# A nanobody against a HAD family phosphatase, variant by variant

The starting design was a 119-residue nanobody modelled against a HAD family phosphatase from Alphaproteobacteria. Its first two binding loops, CDR1 and CDR2, sat mostly on a helical stretch of the target, while CDR3 reached across to neighbouring loops and a strand. Binding was never measured, so all structures and outcomes here are computed predictions.

Target sequence: MSNSGNIMDLVQSKNFSALIFDCDGTLVDTKFFHFFTLRGALHEVGITLRQDWYFSRLGLSRDDLFIEIKKEQDAEFDEESVKETISKTYKQNIHHVKEIELVSSIARKLSGKLPLSVASGGQREIVLRTLAAVGLDSIFDFVVTVEDVTRGKPSPELFLLAASKMGVAPSQCLVLEDSNEGIEAAHRASALSIDIREFV

Starting nanobody: EVQLVESGGGVVQPGRSLRLSCAASGFDLRYSLMSWVRQAPGKGLEWIGDIEVLDKTKYNPSLKSLVTISRDDSTNTLYLQMNSLRAEDTAIYYCAKFEWQNRKYRYLWGKGTLVTVSS

Predicted structure:
Amino acid sequence: MSNSGNIMDLVQSKNFSALIFDCDGTLVDTKFFHFFTLRGALHEVGITLRQDWYFSRLGLSRDDLFIEIKKEQDAEFDEESVKETISKTYKQNIHHVKEIELVSSIARKLSGKLPLSVASGGQREIVLRTLAAVGLDSIFDFVVTVEDVTRGKPSPELFLLAASKMGVAPSQCLVLEDSNEGIEAAHRASALSIDIREFV
Amino acid sequence: EVQLVESGGGVVQPGRSLRLSCAASGFDLRYSLMSWVRQAPGKGLEWIGDIEVLDKTKYNPSLKSLVTISRDDSTNTLYLQMNSLRAEDTAIYYCAKFEWQNRKYRYLWGKGTLVTVSS
């Protein structure tokens, strides 16, 4: 095993023909941004969202989170109003998020030199806006999102589809990820992976 | 070495069906973006459709009801099923592999197989 003490040296030590990046928490520091956006929108309809409760449920879709909130708080609220507030708040404030330069610098350096894709469990519109907000919107050859697959991570479908679109075997793809589900998905795809949490 | 060899062409009567094959070697077909393309006499290339992982397919809208693309992973073979053939379907048919080479995306082509629909 090569351990060079920085992520680019580790990347360069691996034998691959394409890179696949997760977005939230890997390329862009957005996990708290998403939480605060949702918390603010729910607050407008009288619902309190606790931080620890939210982060223990990151695997749930927004609609499933709403179901659990209504059940646990014995409450009703206008979901469409909350979704509209989320969208407006997101558009107004997304320019404040920052790229995770440790990872994004790899994408910028390798753009045009080999195939690069994003594979995200997020919604396409949000993923594309997030990438645009930090100037990464022109870097990637393909962006694969939850709308493109039947099952999200830890299913390998997102990574298999990204590899297919790039015309590269999954075993020749290196996945950069920041979640247990994403690392497991990479293993199931027979792709190489780096857990960027080890370097941030 | 990556190779694509099309077969199954020939002379066929209008209204009949025909299945073309594309034998692939040097790579794993199941993980590749593959295309079928045809060229009628005196015409440019016409895209028929693509297949990629999870058997996701896309077709030329004008041909969608007439063609089906599939593959057999055990034989590493791509197929094009064509139904209700007409004289205008007379063409050389190619399979193509989408790939990254020399810092750009390009297609690797087979030599083609001729389909002649007799009128």

Residues are numbered sequentially along each chain, not by an antibody scheme. In CDR1, Tyr31 lay against the target's Leu160 and Pro170. In CDR2, Glu52 formed a salt bridge with target Lys165, Val53 covered target Leu160, Leu161 and Ser164, Leu54 leaned on target Glu157, and Lys56 hydrogen-bonded to the backbone of target Asp148. In CDR3, Trp100 rested on the target's Leu114 and Pro115, and Tyr105 on its Asp141, Phe142 and Met166.

## Along the helix and its neighbouring loops

Replacing Leu33 with Glu in CDR1 gave a variant predicted to perform worse than the running best, at this point the starting design. The leucine had only grazed target Ser164. The variant could not be placed reliably on the target, so its contacts offered no explanation.

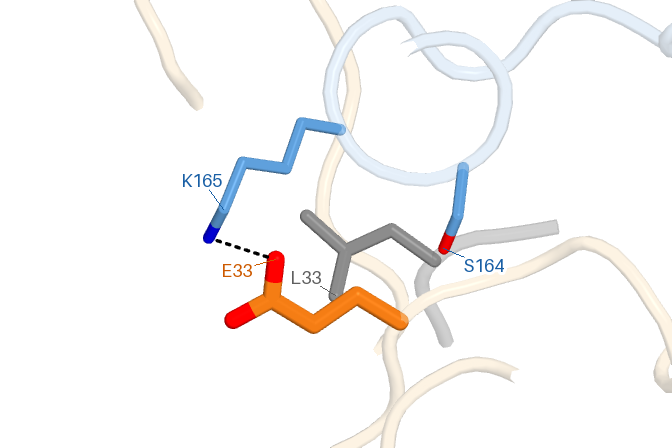
Leu33 to Glu, with the old side chain in gray, the new one in orange, and target Ser164 and Lys165 in blue. The close-ups each come from a single predicted structure, whose polar contacts are dashed; only those that persist from model to model count as bonds in the text.

The variant pairing Leu54 to Arg in CDR2 with Trp100 to Tyr in CDR3 was a weaker predicted binder than the running best. The leucine had touched target Glu157, and the tryptophan had covered target Leu114 and Pro115. No dependable binding arrangement emerged for the variant, and either replacement could have been responsible.

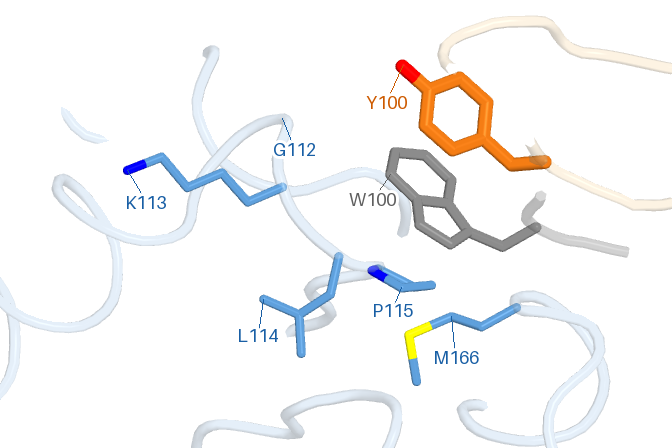
Trp100 to Tyr, with the variant laid onto the earlier design's pose, near target Lys113, Leu114 and Pro115.

Next to the running best, the CDR3 variant Tyr105 to His was expected to bind worse. Tyrosine had hydrogen-bonded to target Asp141 while lying against that residue, Phe142 and Met166. With histidine, the nanobody's placement was uncertain, but a smaller, more polar ring plausibly suited this largely hydrophobic patch less well.

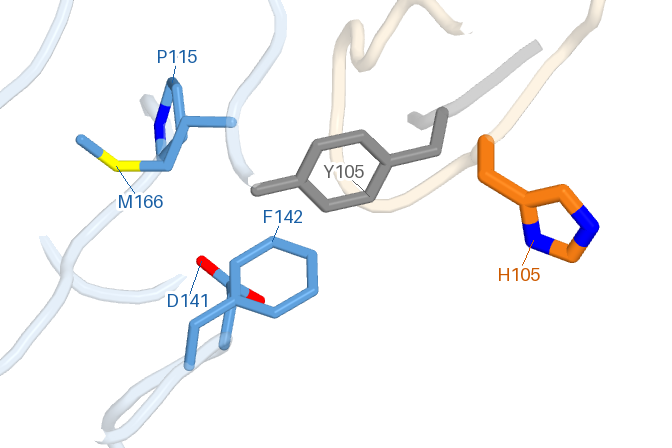
Tyr105 to His beside target Pro115, Asp141, Phe142 and Met166.

The Trp100 to Leu form was predicted to perform worse than the running best. Tryptophan had spread its broad ring system over target Leu114 and Pro115, whereas the leucine variant yielded no trustworthy complex. Since leucine is hydrophobic too, the position may have needed tryptophan's size and shape as well.

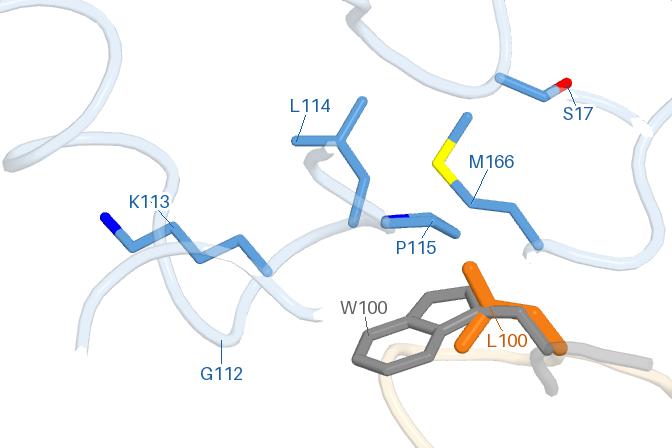
Trp100 to Leu, with the variant laid onto the earlier design's pose, near target Lys113, Leu114, Pro115 and Met166.

## CDR3 at the end of the helix

The Phe98 to Arg variant, set against the running best, was a far stronger predicted binder and took its place. Phenylalanine had merely brushed target Lys165 and Gly167. Arginine hydrogen-bonded to the backbone of that lysine, and the backbone of binder Leu33 gained a hydrogen bond to target Ser164. Carbonyl groups near the end of a helix often lack partners, which may explain why a long hydrogen-bond donor suited this spot.

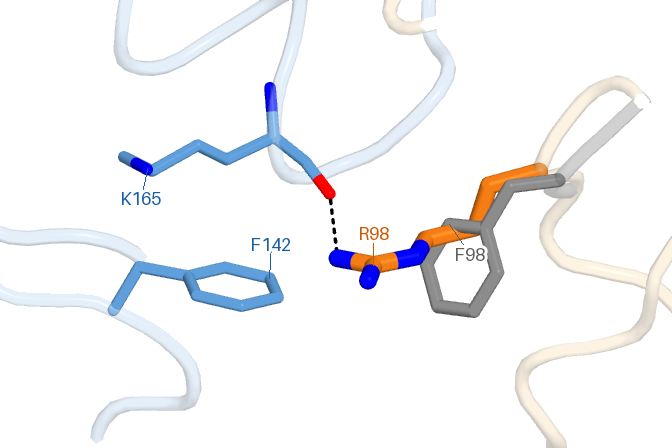
Phe98 to Arg beside target Phe142 and Lys165.

Next to this new running best, the variant combining Arg98 to Tyr and Arg103 to Ser, both in CDR3, was computed to bind far worse. Tyr98 lay against target Lys165 without arginine's hydrogen bond. Arg103 had rested on target Lys113, but serine found no lasting partner. A new bond between the backbones of binder Trp100 and target Gly167 evidently did not compensate, and the cost could not be divided between the replacements.

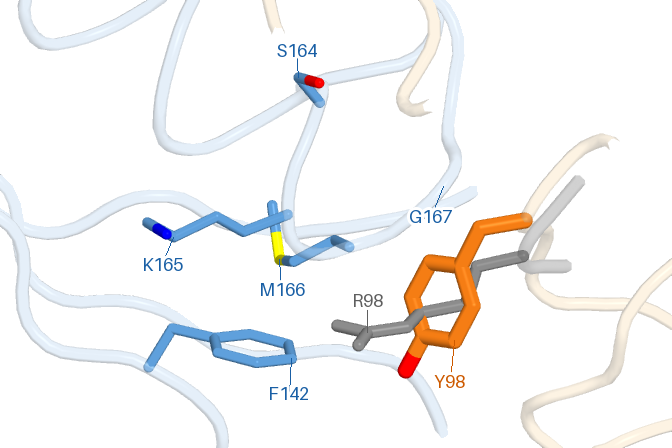
Arg98 to Tyr beside target Phe142, Ser164, Lys165, Met166 and Gly167.

## CDR1 and its CDR2 neighbour

The Tyr31 to Trp form was predicted to perform far worse than the running best. Both rings lay against target Leu160 and Pro170, so the contacts did not explain the drop. The bulkier ring may simply have fitted less comfortably.

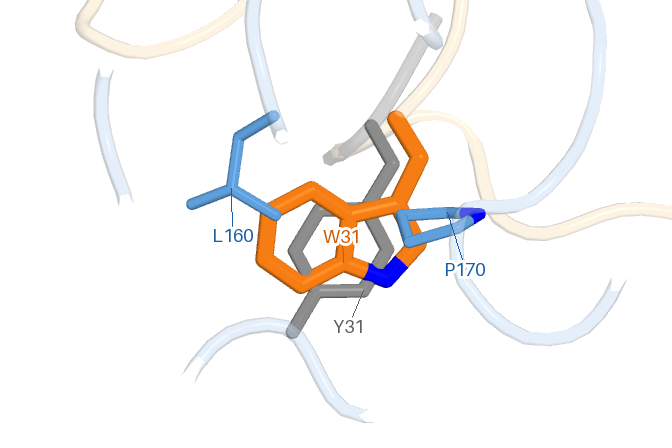
Tyr31 to Trp beside target Leu160 and Pro170.

The variant carrying Tyr31 to Trp together with Lys56 to Arg in CDR2 was a weaker predicted binder than the running best. Trp31 again kept tyrosine's partners. Lys56 only skimmed target Asp148 in the running best, whereas arginine hydrogen-bonded to its backbone. The loss was smaller than with Trp31 alone, suggesting that Arg56 helped in this setting, though it was never tried by itself.

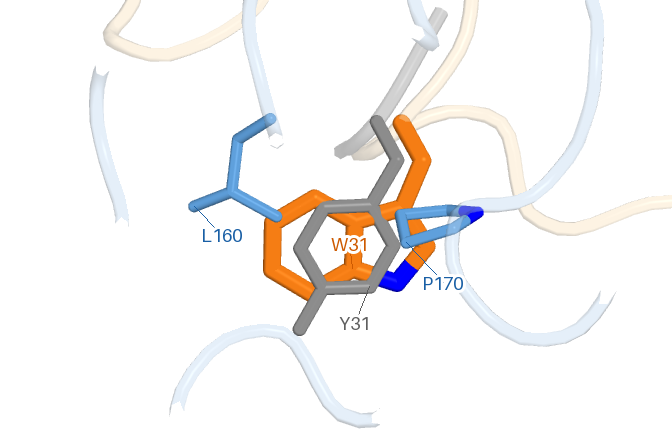
Tyr31 to Trp in the paired variant, with target Leu160 and Pro170.

With Leu29 to Val and Ser32 to Ala, both in CDR1, the nanobody was expected to bind better than the running best, and both replacements were carried forward. Position 29 had no persistent target contact before or after, and position 32 stayed in glancing contact with target Ser164. The backbone of binder Leu33 even lost its hydrogen bond to that serine. The contacts did not account for the gain, and neither replacement could be credited alone.

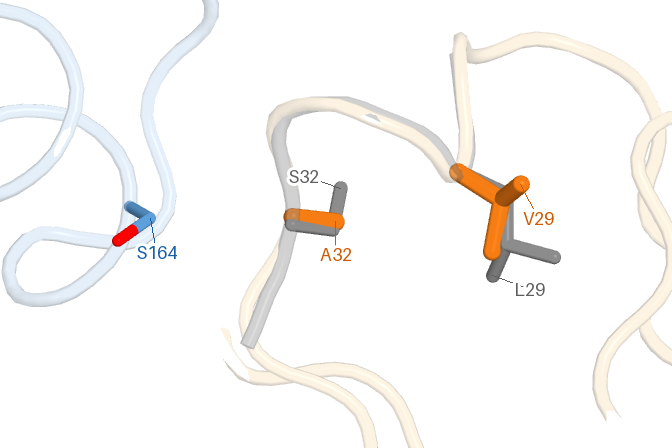
Ser32 to Ala and Leu29 to Val, shown with target Ser164.

## The helix face and the patches under CDR3

The Arg103 to Gly form was predicted to perform worse than the running best. Arginine's contact with target Lys113 disappeared, and glycine made no stable contact in its place. Although arginine and lysine are both positive, their long side chains can pack together, and losing that packing may have been the cost.

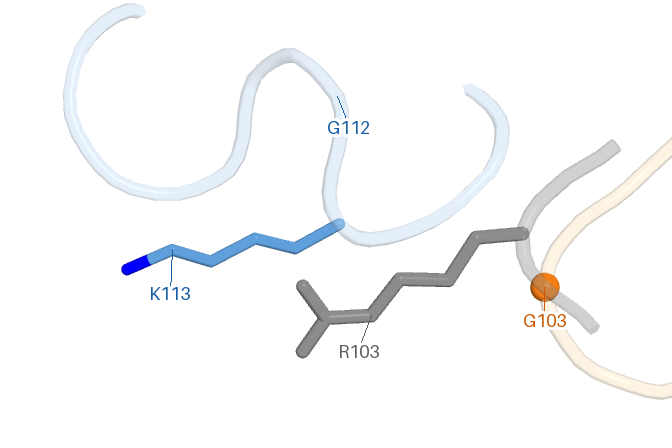
Arg103 to Gly beside target Gly112 and Lys113.

The CDR2 variant Val53 to Ile, set against the running best, was a far weaker predicted binder. Valine had sat against target Leu160 and Ser164, while isoleucine met Leu160 and Leu161. So large a penalty for one extra carbon suggested that there was little room between this loop and the helix.

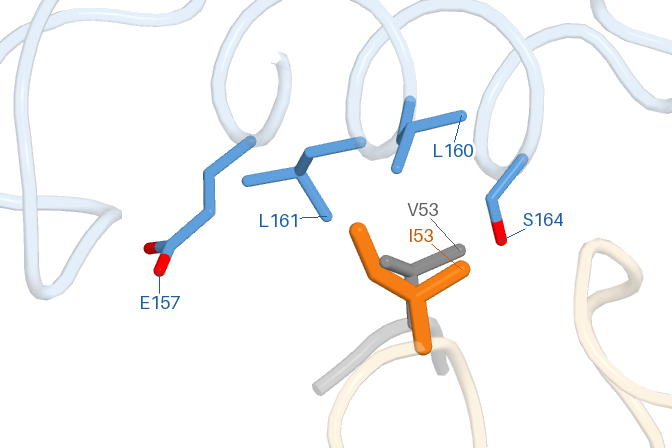
Val53 to Ile beside target Glu157, Leu160, Leu161 and Ser164.

Next to the running best, the Tyr105 to Phe variant was computed to bind about equally well, and tyrosine was kept. Phenylalanine preserved the packing against target Pro115, Asp141, Phe142 and Met166 but lacked the hydrogen bond to Asp141. Binder Trp100 also picked up a contact with target Gly112. The ring therefore seemed to matter more than its hydroxyl.

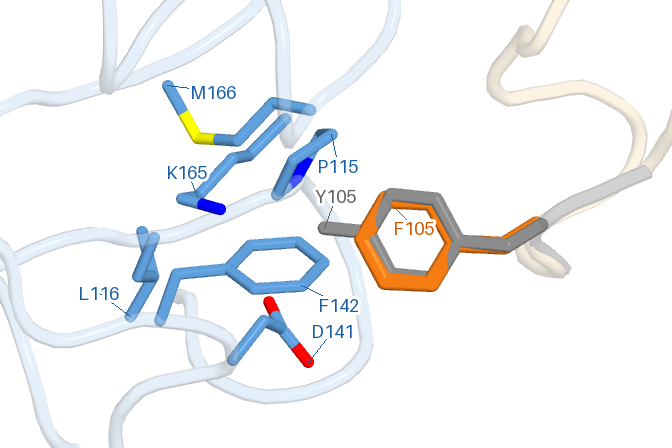
Tyr105 to Phe beside target Pro115, Asp141, Phe142 and Met166.

The Val53 to Ala form was predicted to perform better than the running best and succeeded it. Alanine still touched target Leu160, and valine's packing against target Ser164 gave way to a hydrogen bond from the binder's backbone. The backbone of binder Ala32 gained a bond to the same serine. The smaller side chain probably let both loops settle against the helix, consistent with the isoleucine result.

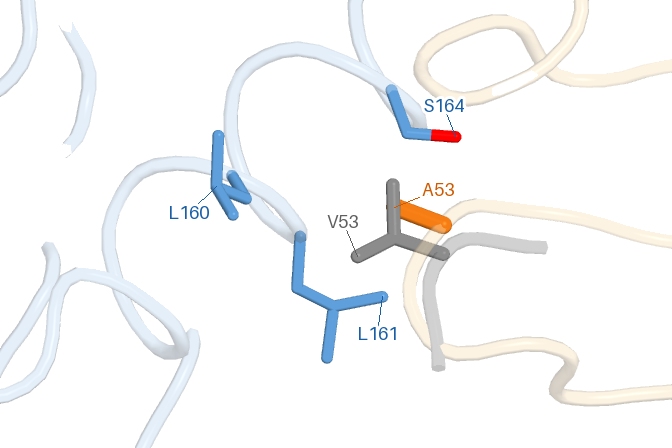
Val53 to Ala beside target Leu160, Leu161 and Ser164.

## CDR3 around the target's Phe142

The Tyr105 to Val variant was a far weaker predicted binder than the running best, which now carried Ala53. Valine held none of tyrosine's contacts with target Pro115, Asp141, Phe142 and Met166. Elsewhere, binder Ala32 and Arg98 lost their hydrogen bonds to the helix, Arg103 shifted from target Lys113 to Gly112, and Trp100 gained contact with target Asp141. This replacement appeared to disturb the interface well beyond its own position.

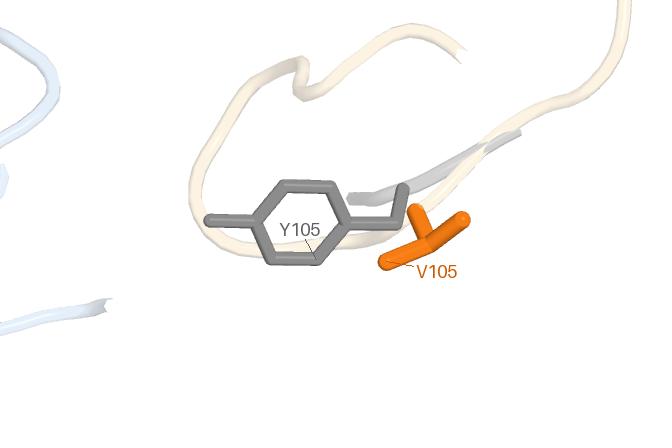
Tyr105 to Val, with the old binder laid onto the new pose and no target residue close enough to be drawn.

Next to the running best, the Tyr105 to Met variant was expected to bind far worse. Methionine made no sustained contact with the patch around target Phe142 that tyrosine had covered. A flexible hydrophobic chain was apparently no substitute for a flat, rigid ring.

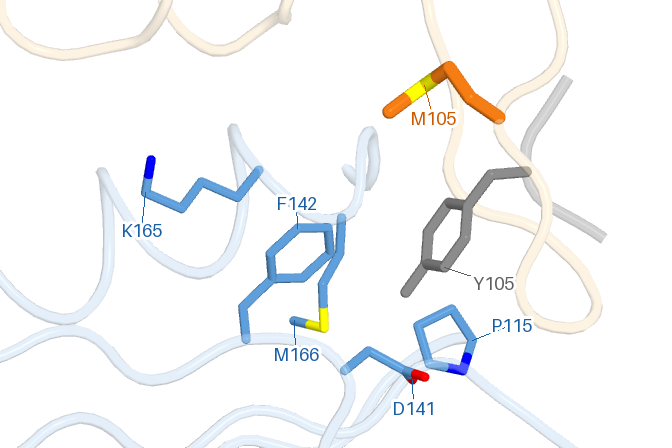
Tyr105 to Met, shown with target Pro115, Asp141, Phe142 and Met166.

The Arg98 to Asn form was predicted to perform worse than the running best. Asparagine only brushed target Gly167, and the bond to the backbone of target Lys165 was gone. Binder Arg103 also left target Lys113 and binder Tyr105 left target Pro115, although the backbone of Tyr31 gained a hydrogen bond to target Ser164. Asparagine can donate hydrogen bonds, but it probably lacked arginine's reach.

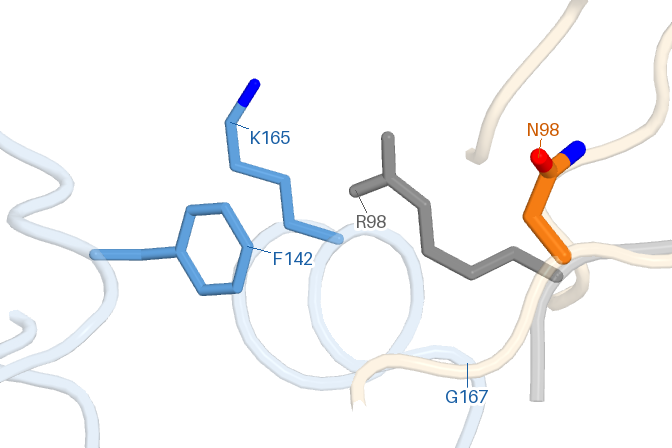
Arg98 to Asn beside target Phe142, Lys165 and Gly167.

The Tyr105 to Ala variant, set against the running best, was a weaker predicted binder. Alanine kept none of tyrosine's contacts, binder Ala32 lost its bond to target Ser164, and binder Arg103 lost target Lys113. Meanwhile, binder Trp100 left target Leu114 to lie against Asp141 and Phe142, hydrogen-bonding to the aspartate. By partly taking over tyrosine's role, it may have made alanine less costly than valine or methionine.

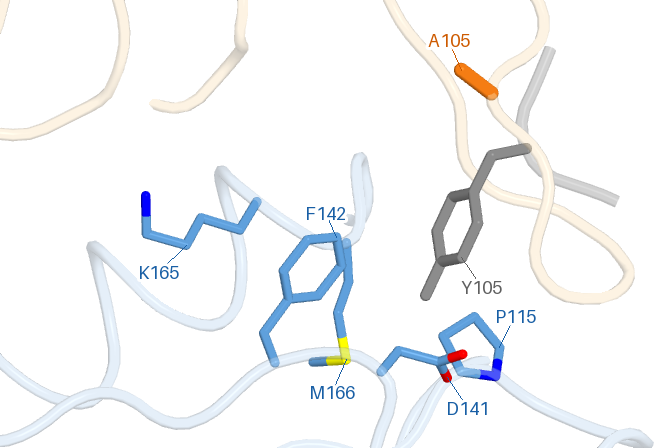
Tyr105 to Ala, shown with target Pro115, Asp141, Phe142 and Met166.

## The interface as a whole

The best design overall carried Leu29 to Val, Ser32 to Ala, Val53 to Ala and Phe98 to Arg, and it was predicted to bind far better than the start, with a confidently modelled interface.

Final nanobody: EVQLVESGGGVVQPGRSLRLSCAASGFDVRYALMSWVRQAPGKGLEWIGDIEALDKTKYNPSLKSLVTISRDDSTNTLYLQMNSLRAEDTAIYYCAKREWQNRKYRYLWGKGTLVTVSS

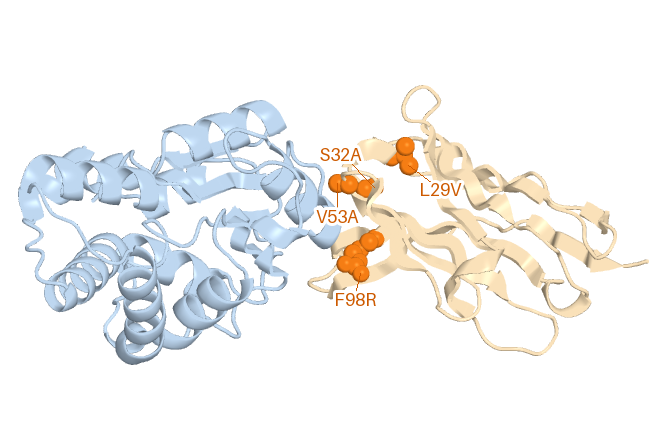
The final complex, with the target in pale blue, the binder in pale orange, and side chains that differ from the start as orange spheres.

Along the target's helix, the predictions favored a close fit secured by hydrogen bonds involving the backbone. That meant a small side chain at binder position 53, facing target Leu160 and Ser164, and a long donor, arginine, at position 98 to reach the backbone of target Lys165. Binder Val29 and Ala32 were favored as a pair. The salt bridge from binder Glu52 to target Lys165 remained in the final design, but its contribution was never tested.

Around the helix, they favored particular aromatic rings on the binder: tyrosine at 31 against target Leu160 and Pro170, tryptophan at 100 over target Leu114 and Pro115, and tyrosine or phenylalanine at 105 on the patch around target Phe142. They also favored keeping binder Arg103 alongside target Lys113. The changes to avoid, by these predictions, were extra bulk at 31 or 53, glutamate at 33, a short side chain at 98, leucine at 100, glycine at 103, and histidine or a non-aromatic residue at 105.